How does a small helical protein grip a surface that is oily in the middle and charged at the rim? It has to fit nonpolar side chains among aromatic rings and leucines while giving the surrounding polar groups suitable partners. That is the problem posed by this site on a polyprenyl synthetase family protein from Streptomyces triticiradicis.

Target sequence: MPGCLVVRYDGELRSYAGALGIANQIHDDWLDLFGDPAALGKSPGSDVRSGRRSYALAALLASADETERKVLEGALGDPDCGDETLRRIRRIARTHGIDRTLRTEADRHARRAAAQAATWHGRWRKQAVEFFEHLPAWSVTRDR

Starting design, a two-helix minibinder of 67 residues: MSEERAEAIERIFQRANKWIKKMAETLEEKLEALKDDDDEDAIEEALEAFLERLEDFGDSMADELLQ

Modelled complex:
């Protein structure tokens, strides 16, 4: 009765919000490094300059060889890191497929969220469920 | 689609993402506060109110997308 309902819905909401949140964060990290400056309204590379351990930078550091790692470590946390260094970092990341890996992971978590929302059909108004089903896909395909 | 329309759609989805994150946090806090009371009726009522608000929010966002 009540205890069964509470456990089910609490887990479902955590599952949806958690998966959506992870997907959003991975996509934000992707945009910061690879996004179109014109669409973003700012220059990319904020995470590099601040030294924030984004999904993108963590994956890149895990893949980089010794020479590439020195380039990355020299740039991380430097607020004056220039465009040439950022282009080099972006090129290193693309060589290791970091851009494709992050898109795959963001999409995976977005699909997890959408799948959770799909279980709400028949229980909620169709229009509301469809909104929650589509939100994750939008969240990982936006250009800003 | 016009640039103005695309921006409106973007704002709808951005607002939804922010709202869902805050909603989940609020529910966690409410359920945690009720946990020590072991009042299953209060927990059930809180969850049902949250689920109703979540459904109404989704419905409202879908309506905005159709405008």
């Amino acid at each position: 009765m009540p205890g069964c309902l509470v456990v089910r819905y609490d887990g479902e909401l955590r599952s949806y919000a958690g998966a959506l949140g992870i997907a959003n964060q991975i996509h934000d990290d992707w945009l910061d490094l690879f996004g179109d400056p014109a669409a973003l309204g700012k220059s990319p590379g904020s995470d590099v300059r601040s030294g924030r351990r984004s999904y993108a930078l963590a994956a890149l550091l895990a893949s980089a060889d010794e020479t590439e790692r020195k380039v990355l470590e020299g740039a991380l946390g430097d607020p004056d890191c220039g465009d040439e260094t950022l282009r080099r970092i972006r090129r290193i990341a693309r060589t290791h497929g970091i851009d494709r890996t992050l898109r795959t992971e963001a999409d995976r978590h977005a699909r997890r969220a959408a799948a959770q929302a799909a279980t709400w059909h028949g229980r909620w108004r169709k229009q509301a469920v469809e909104f929650f089903e589509h939100l994750p896909a939008w969240s990982v395909t936006r250009d800003r | 689609m016009s640039e103005e329309r695309a921006e409106a759609i973007e704002r709808i989805f951005q607002r939804a993402n922010k709202w869902i994150k805050k909603m989940a946090e609020t529910l966690e806090e409410k359920l945690e506060a009720l946990k020590d009371d072991d009042d299953e009726d209060a927990i059930e009522e809180a969850l049902e109110a949250f689920l109703e608000r979540l459904e109404d929010f989704g419905d409202s966002m879908a309506d905005e997308l159709l405008q």

All structures and binding changes here are a model's predictions, not measurements. Each mutant is made from and compared with the current lead, initially the starting design. Swaps are always in the binder, and target residues are marked as such.

What do E40L and E55N, both in helix 2, do to the starting design?

Result: A large predicted loss. Binder E40 only grazes the target, but E55 rests against target W124 and R125, forming a salt bridge with the arginine and a hydrogen bond to its backbone. The mutant cannot be placed reliably. Asparagine may be too short for those contacts, though neither swap is tested alone.

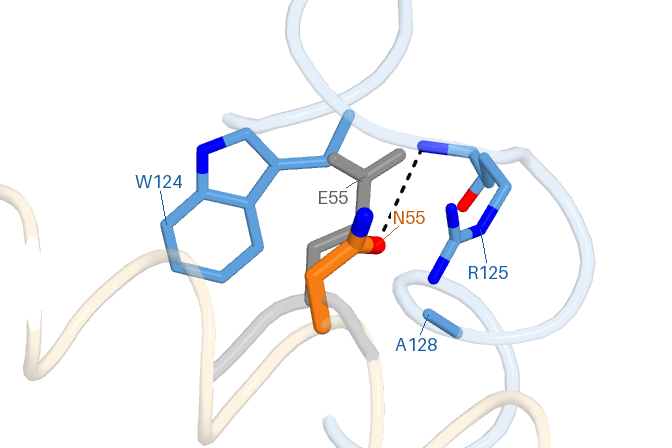
E55N beside target W124, R125 and A128, with the old side chain gray, the new one orange and target residues blue. The close-ups each come from a single predicted structure, whose polar contacts are dashed; the text follows the consensus of the predictions, so the two can differ.

What happens when E55N is paired with F13L in helix 1?

Result: Predicted binding is far weaker. Binder F13 lies against target F131, L135 and W138, a patch that leucine may cover less well. With no dependable model of the new complex, and E55N present again, the cause stays uncertain.

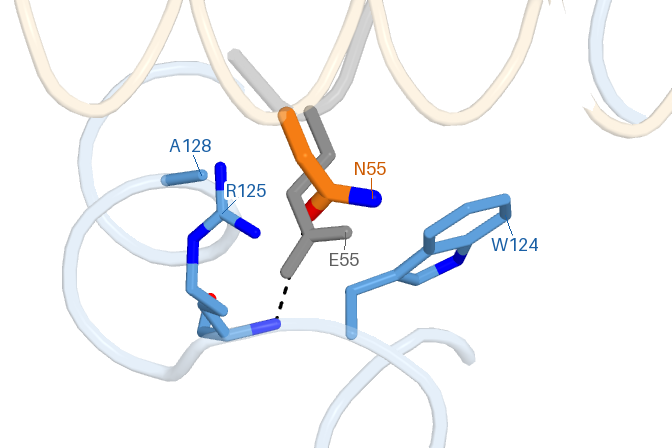
E55N with target W124, R125 and A128.

How does the combination of E40Q and E55S fare?

Result: It comes out far behind in the prediction, with no settled binding position. The mutants so far all shorten binder residue 55, which suggests that its reach toward target W124 and R125 matters.

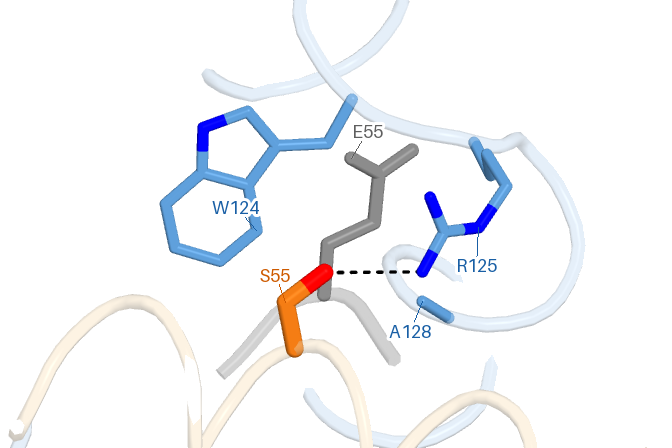
E55S with target W124, R125 and A128.

What follows from placing an aspartate in each helix, with E28D and L54D?

Result: The mutant is much less likely to bind, by the model, and its placement is uncertain. In the current lead, E28 forms a salt bridge with target R14, and L54 nestles against target W124 and F132. Burying a charge between those rings is probably costly, and shortening E28 could also strain its salt bridge.

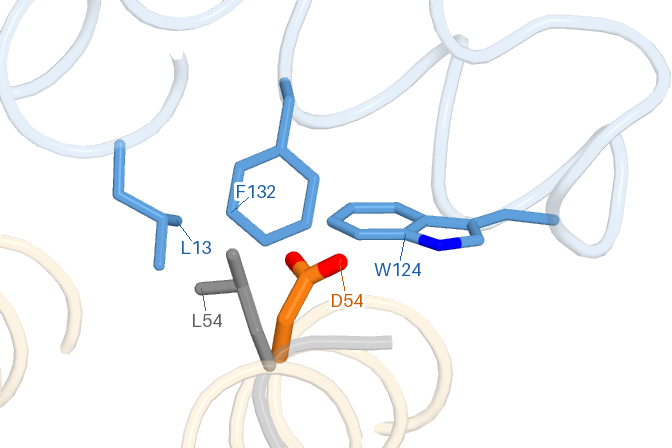
L54D, laid onto the earlier design's pose, with target L13, W124 and F132.

What is the effect of F13Y and K35R in helix 1?

Result: A large predicted gain, and this mutant becomes the current lead. Binder Y13 keeps the ring's contacts with target F131, L135 and W138 while adding a hydroxyl. K35 had no steady partner, whereas R35 sits near the like charge of target R14, and binder L27 loses its packing against target L13. These contacts do not explain the gain.

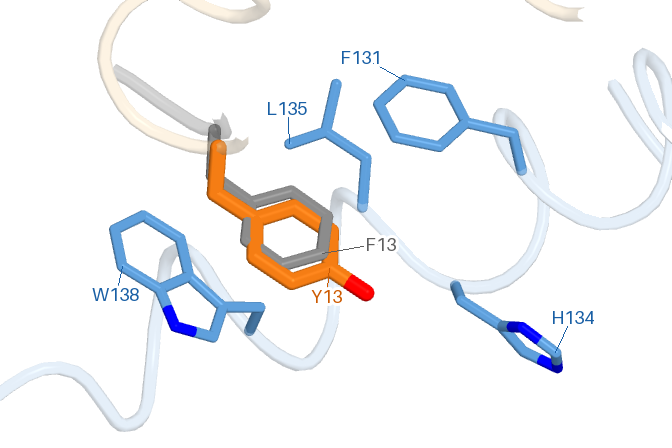
F13Y among target F131, H134, L135 and W138.

How do the neighboring swaps I43L and E44V affect the current lead?

Result: Predicted binding is weaker. Binder residue 43 has no lasting contact in either form, residue 44 touches target V6 in both, and L47 gains a contact with target Y9. Nothing in these helix 2 contacts accounts for the loss.

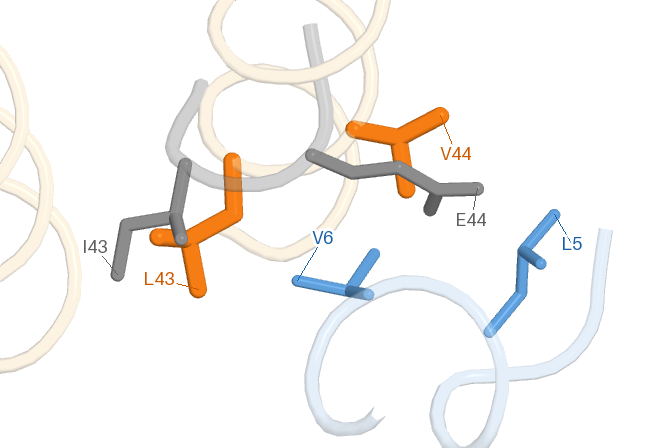
E44V and I43L near target L5 and V6.

What comes of combining E28D with G58Y?

Result: The predicted loss is large, and no reliable complex emerges. Binder E28 only brushes target R14 in the current lead, while G58 in helix 2 lies just within reach of target Q127, A128, F131 and F132. Tyrosine may not fit where glycine lets the helix approach, although E28D could contribute.

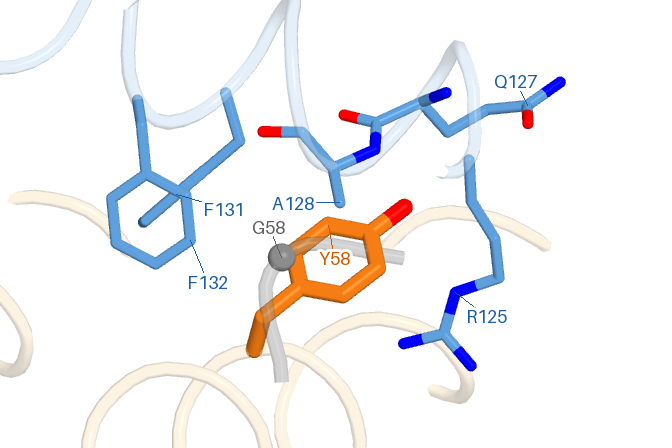
G58Y with target R125, Q127, A128, F131 and F132.

How does helix 1 respond to the larger side chains of A16M and L27Y?

Result: This mutant falls far behind in the prediction, without a trustworthy placement. Binder A16 sits against target F131 and L135, and L27 skims target L13. Extra bulk at either position could push the helix away.

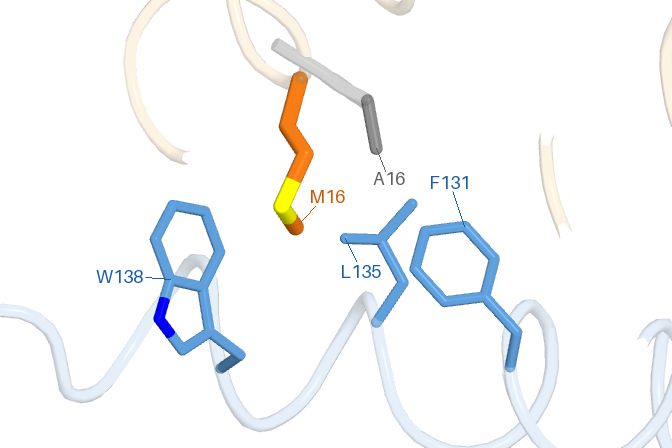
A16M beside target F131, L135 and W138.

What do D56L and L65A do in helix 2?

Result: By the model, binding becomes far less likely. The swaps remove the charge that pairs binder D56 with target R125 and trim the leucine that covers target F131. Either could matter, but the new complex is too uncertain to tell.

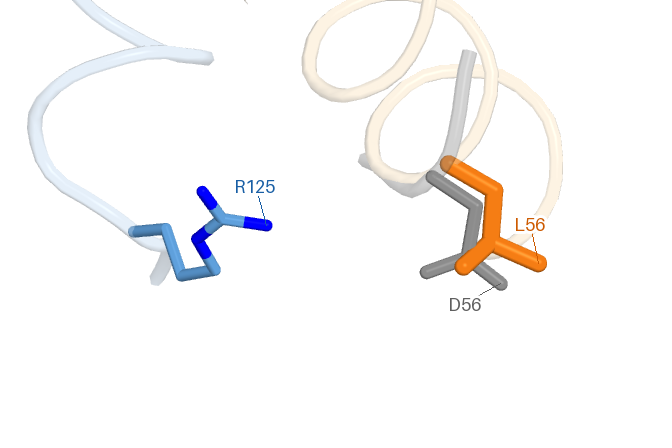
D56L next to target R125.

Where do N17V and E55Q leave the design?

Result: Ahead in the prediction, so both swaps are carried forward. Binder N17 hydrogen-bonds to target N24 and S139, whereas V17 makes nonpolar contact with target L135. Q55 gives up the salt bridge but still lies against target W124 and R125 and bonds to the latter's backbone. Glutamine matches glutamate in length, so reach seems more important here than charge. Elsewhere, binder I20 gains contact with target Y16 and A17, while binder D59 loses some of its contacts.

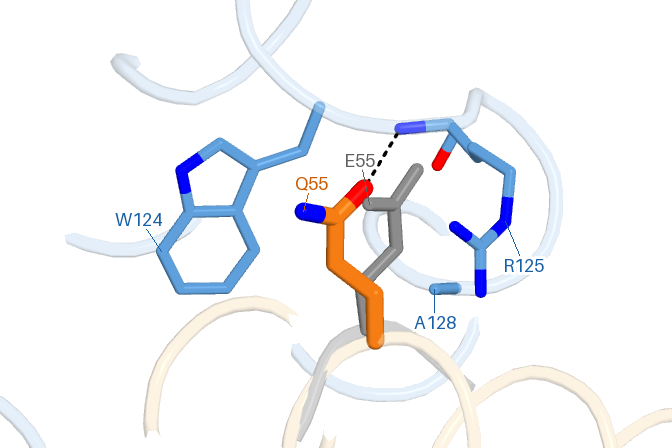
E55Q with target W124, R125 and A128.

What happens with Y13M and V17T, a turn apart on helix 1?

Result: Predicted binding is much weaker. Binder M13 touches the same target F131, L135 and W138 as tyrosine, but without a flat ring. T17 trades packing against target L135 for a hydrogen bond to target S139. The patch may prefer an aromatic ring with a nonpolar neighbor, though the two effects cannot be separated.

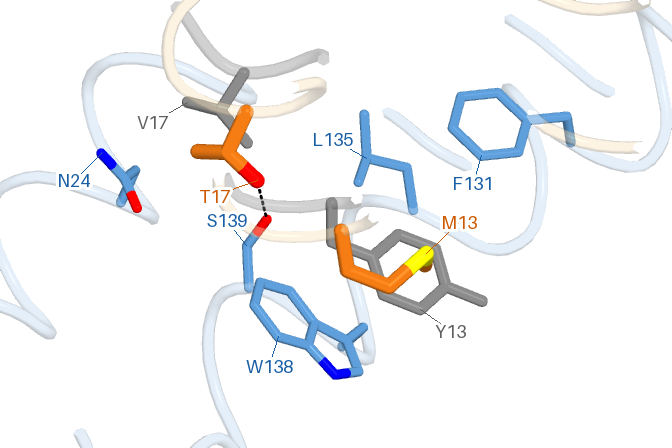
Y13M and V17T with target N24, F131, L135, W138 and S139.

What if the tyrosine moves along the helix, through Y13V and A16Y?

Result: The model gives a large predicted loss. Binder V13 contacts target W138, S139 and R142 but no longer target F131 or L135, and the new Y16 only grazes that pair, where alanine sat snugly. Binder V17 also loses target L135. A ring at 16 apparently cannot stand in for one at 13.

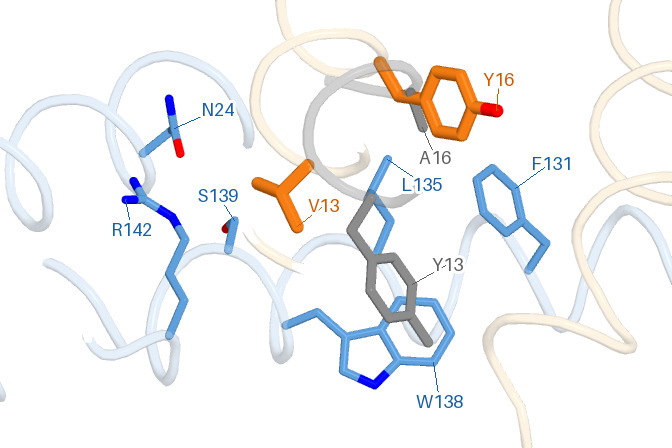
Y13V and A16Y with target F131, L135, W138, S139 and R142.

How do A24T and L54F compare with the current lead?

Result: Predicted binding is stronger, and both swaps are kept. Binder T24 rests on target A17, which alanine hardly reached. F54 retains target W124 and F132 and extends to target L13, Y16 and W120. The ring plausibly fills this aromatic hollow better than leucine, but T24 may share the credit.

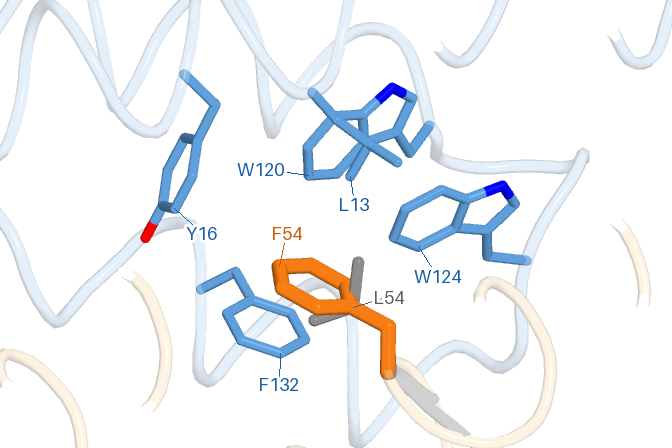
L54F among target L13, Y16, W120, W124 and F132.

What do the valines of L51V and D59V bring to helix 2?

Result: The prediction is about unchanged, and the current lead stays. Binder V51 keeps target Y9 and W124 but loses target L13. V59 replaces aspartate's salt bridge and hydrogen bonds with packing against target R125 and A128, perhaps an even trade.

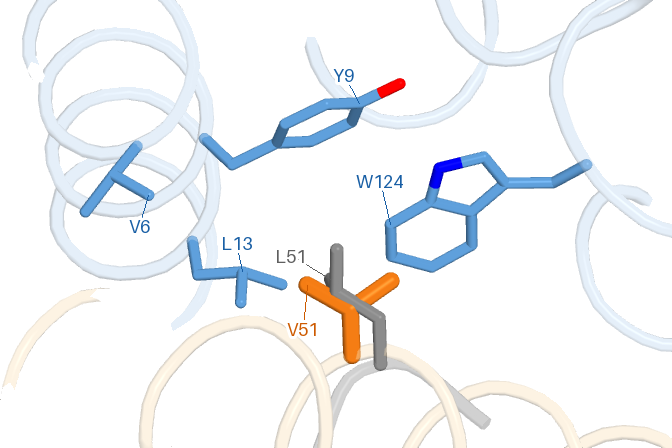
L51V with target V6, Y9, L13 and W124.

How does a mutant carrying V17I and E48A do?

Result: It is roughly level in the prediction and is not kept. Binder I17 holds valine's contacts with target N24, L135 and W138 and adds target S139, while A48 lets go of target V6. Position 17 seems to accept either branched nonpolar side chain.

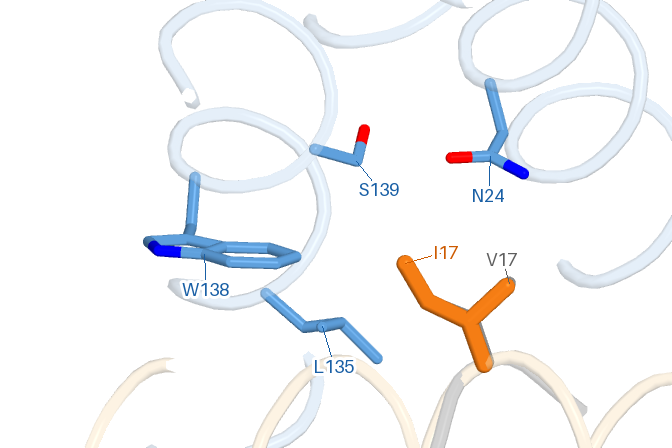
V17I beside target N24, L135, W138 and S139.

What is the outcome of I20V together with the charge reversal E28R?

Result: Predicted binding is much the same, so the current lead stands. Binder V20 reaches target Y16, A17, L20 and F132, just as isoleucine does. R28 loses the salt bridge to target R14, which suggests that this pairing is dispensable, unless V20 offsets its loss.

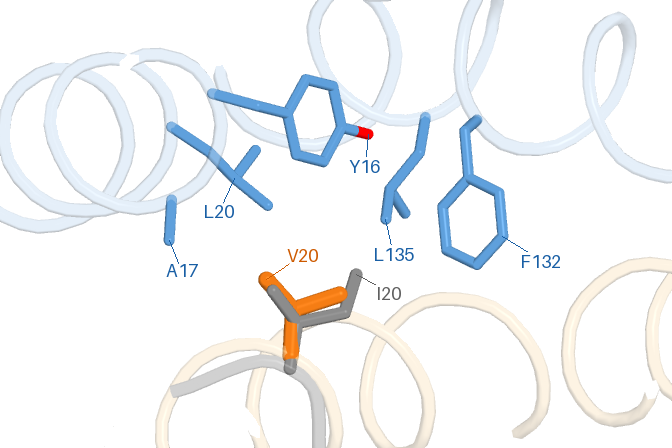
I20V with target Y16, A17, L20, F132 and L135.

How do V17A and R35N change the picture?

Result: The mutant is far less likely to bind, by the model. Binder A17 scarcely reaches target L135 and loses target N24 and W138. N35 drops the salt bridge that R35 makes with target D10 in the current lead. A gap in the packing, the missing charge pair or both may be responsible.

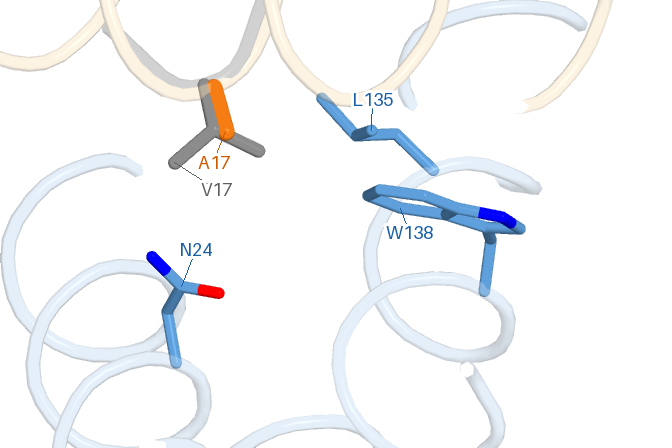
V17A beside target N24, L135 and W138.

What happens when I20V and L51V are made together?

Result: A predicted gain, making this the current lead. Binder V20 keeps isoleucine's partners, and V51 keeps target Y9 and W124 while losing target L13. Binder Q14 gains a hydrogen bond to the backbone of target R144, and binder F54 loses target Y16 and W120. The contacts offer no clear explanation, and each swap has appeared with another partner in a mutant that came out level.

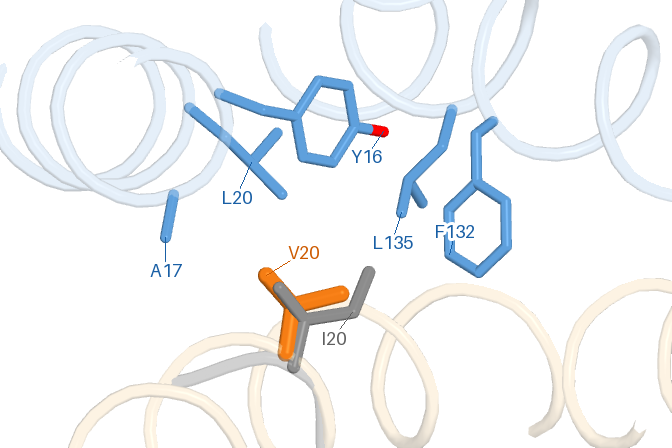
I20V among target Y16, A17, L20, F132 and L135.

That mutant is the best design overall, with predicted binding far stronger than at the start and a confidently modelled interface. It carries F13Y, N17V, I20V, A24T, K35R, L51V, L54F and E55Q.

Final sequence: MSEERAEAIERIYQRAVKWVKKMTETLEEKLEALRDDDDEDAIEEALEAFVERFQDFGDSMADELLQ

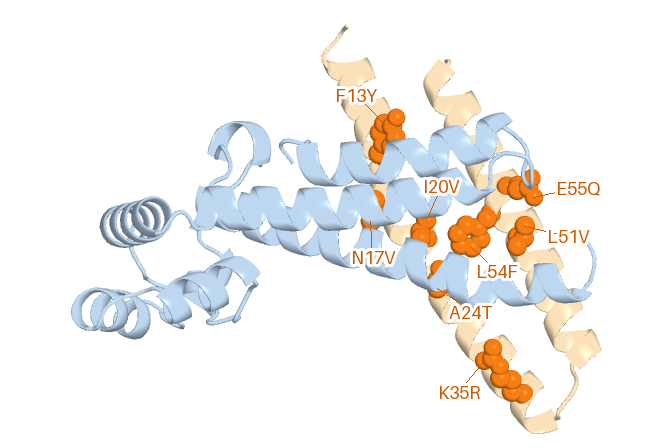
The whole final complex, with the target pale blue, the binder pale orange and the side chains that differ from the start as orange spheres.

For this target, the predictions favor a closely fitted nonpolar center. On binder helix 1, that means an aromatic ring at 13 against target F131, L135 and W138, and in the final model this tyrosine also hydrogen-bonds to target H134. Next to it they favor a small alanine at 16 and valine or isoleucine at 17 and 20, with T24 touching target A17. On helix 2, they favor phenylalanine at 54 against target W124 and F132, a modest aliphatic residue at 51, and glutamine or glutamate at 55, long enough to reach the backbone of target R125.

Around the rim, the favored design matches charges: binder R35 with target D10, binder E10 with target R144, and binder E52, D56 and D59 with target R125. Not every salt bridge looks essential, since those from binder 28, 55 and 59 are lost in mutants that hold level or improve.

The predictions argue against shortening 55, putting a charge at 54, adding bulk at 16 or 58, removing the ring at 13, making 17 tiny or polar, and stripping the contacts of R35, D56 or L65. Because every mutant carries paired swaps, each of these preferences is an inference.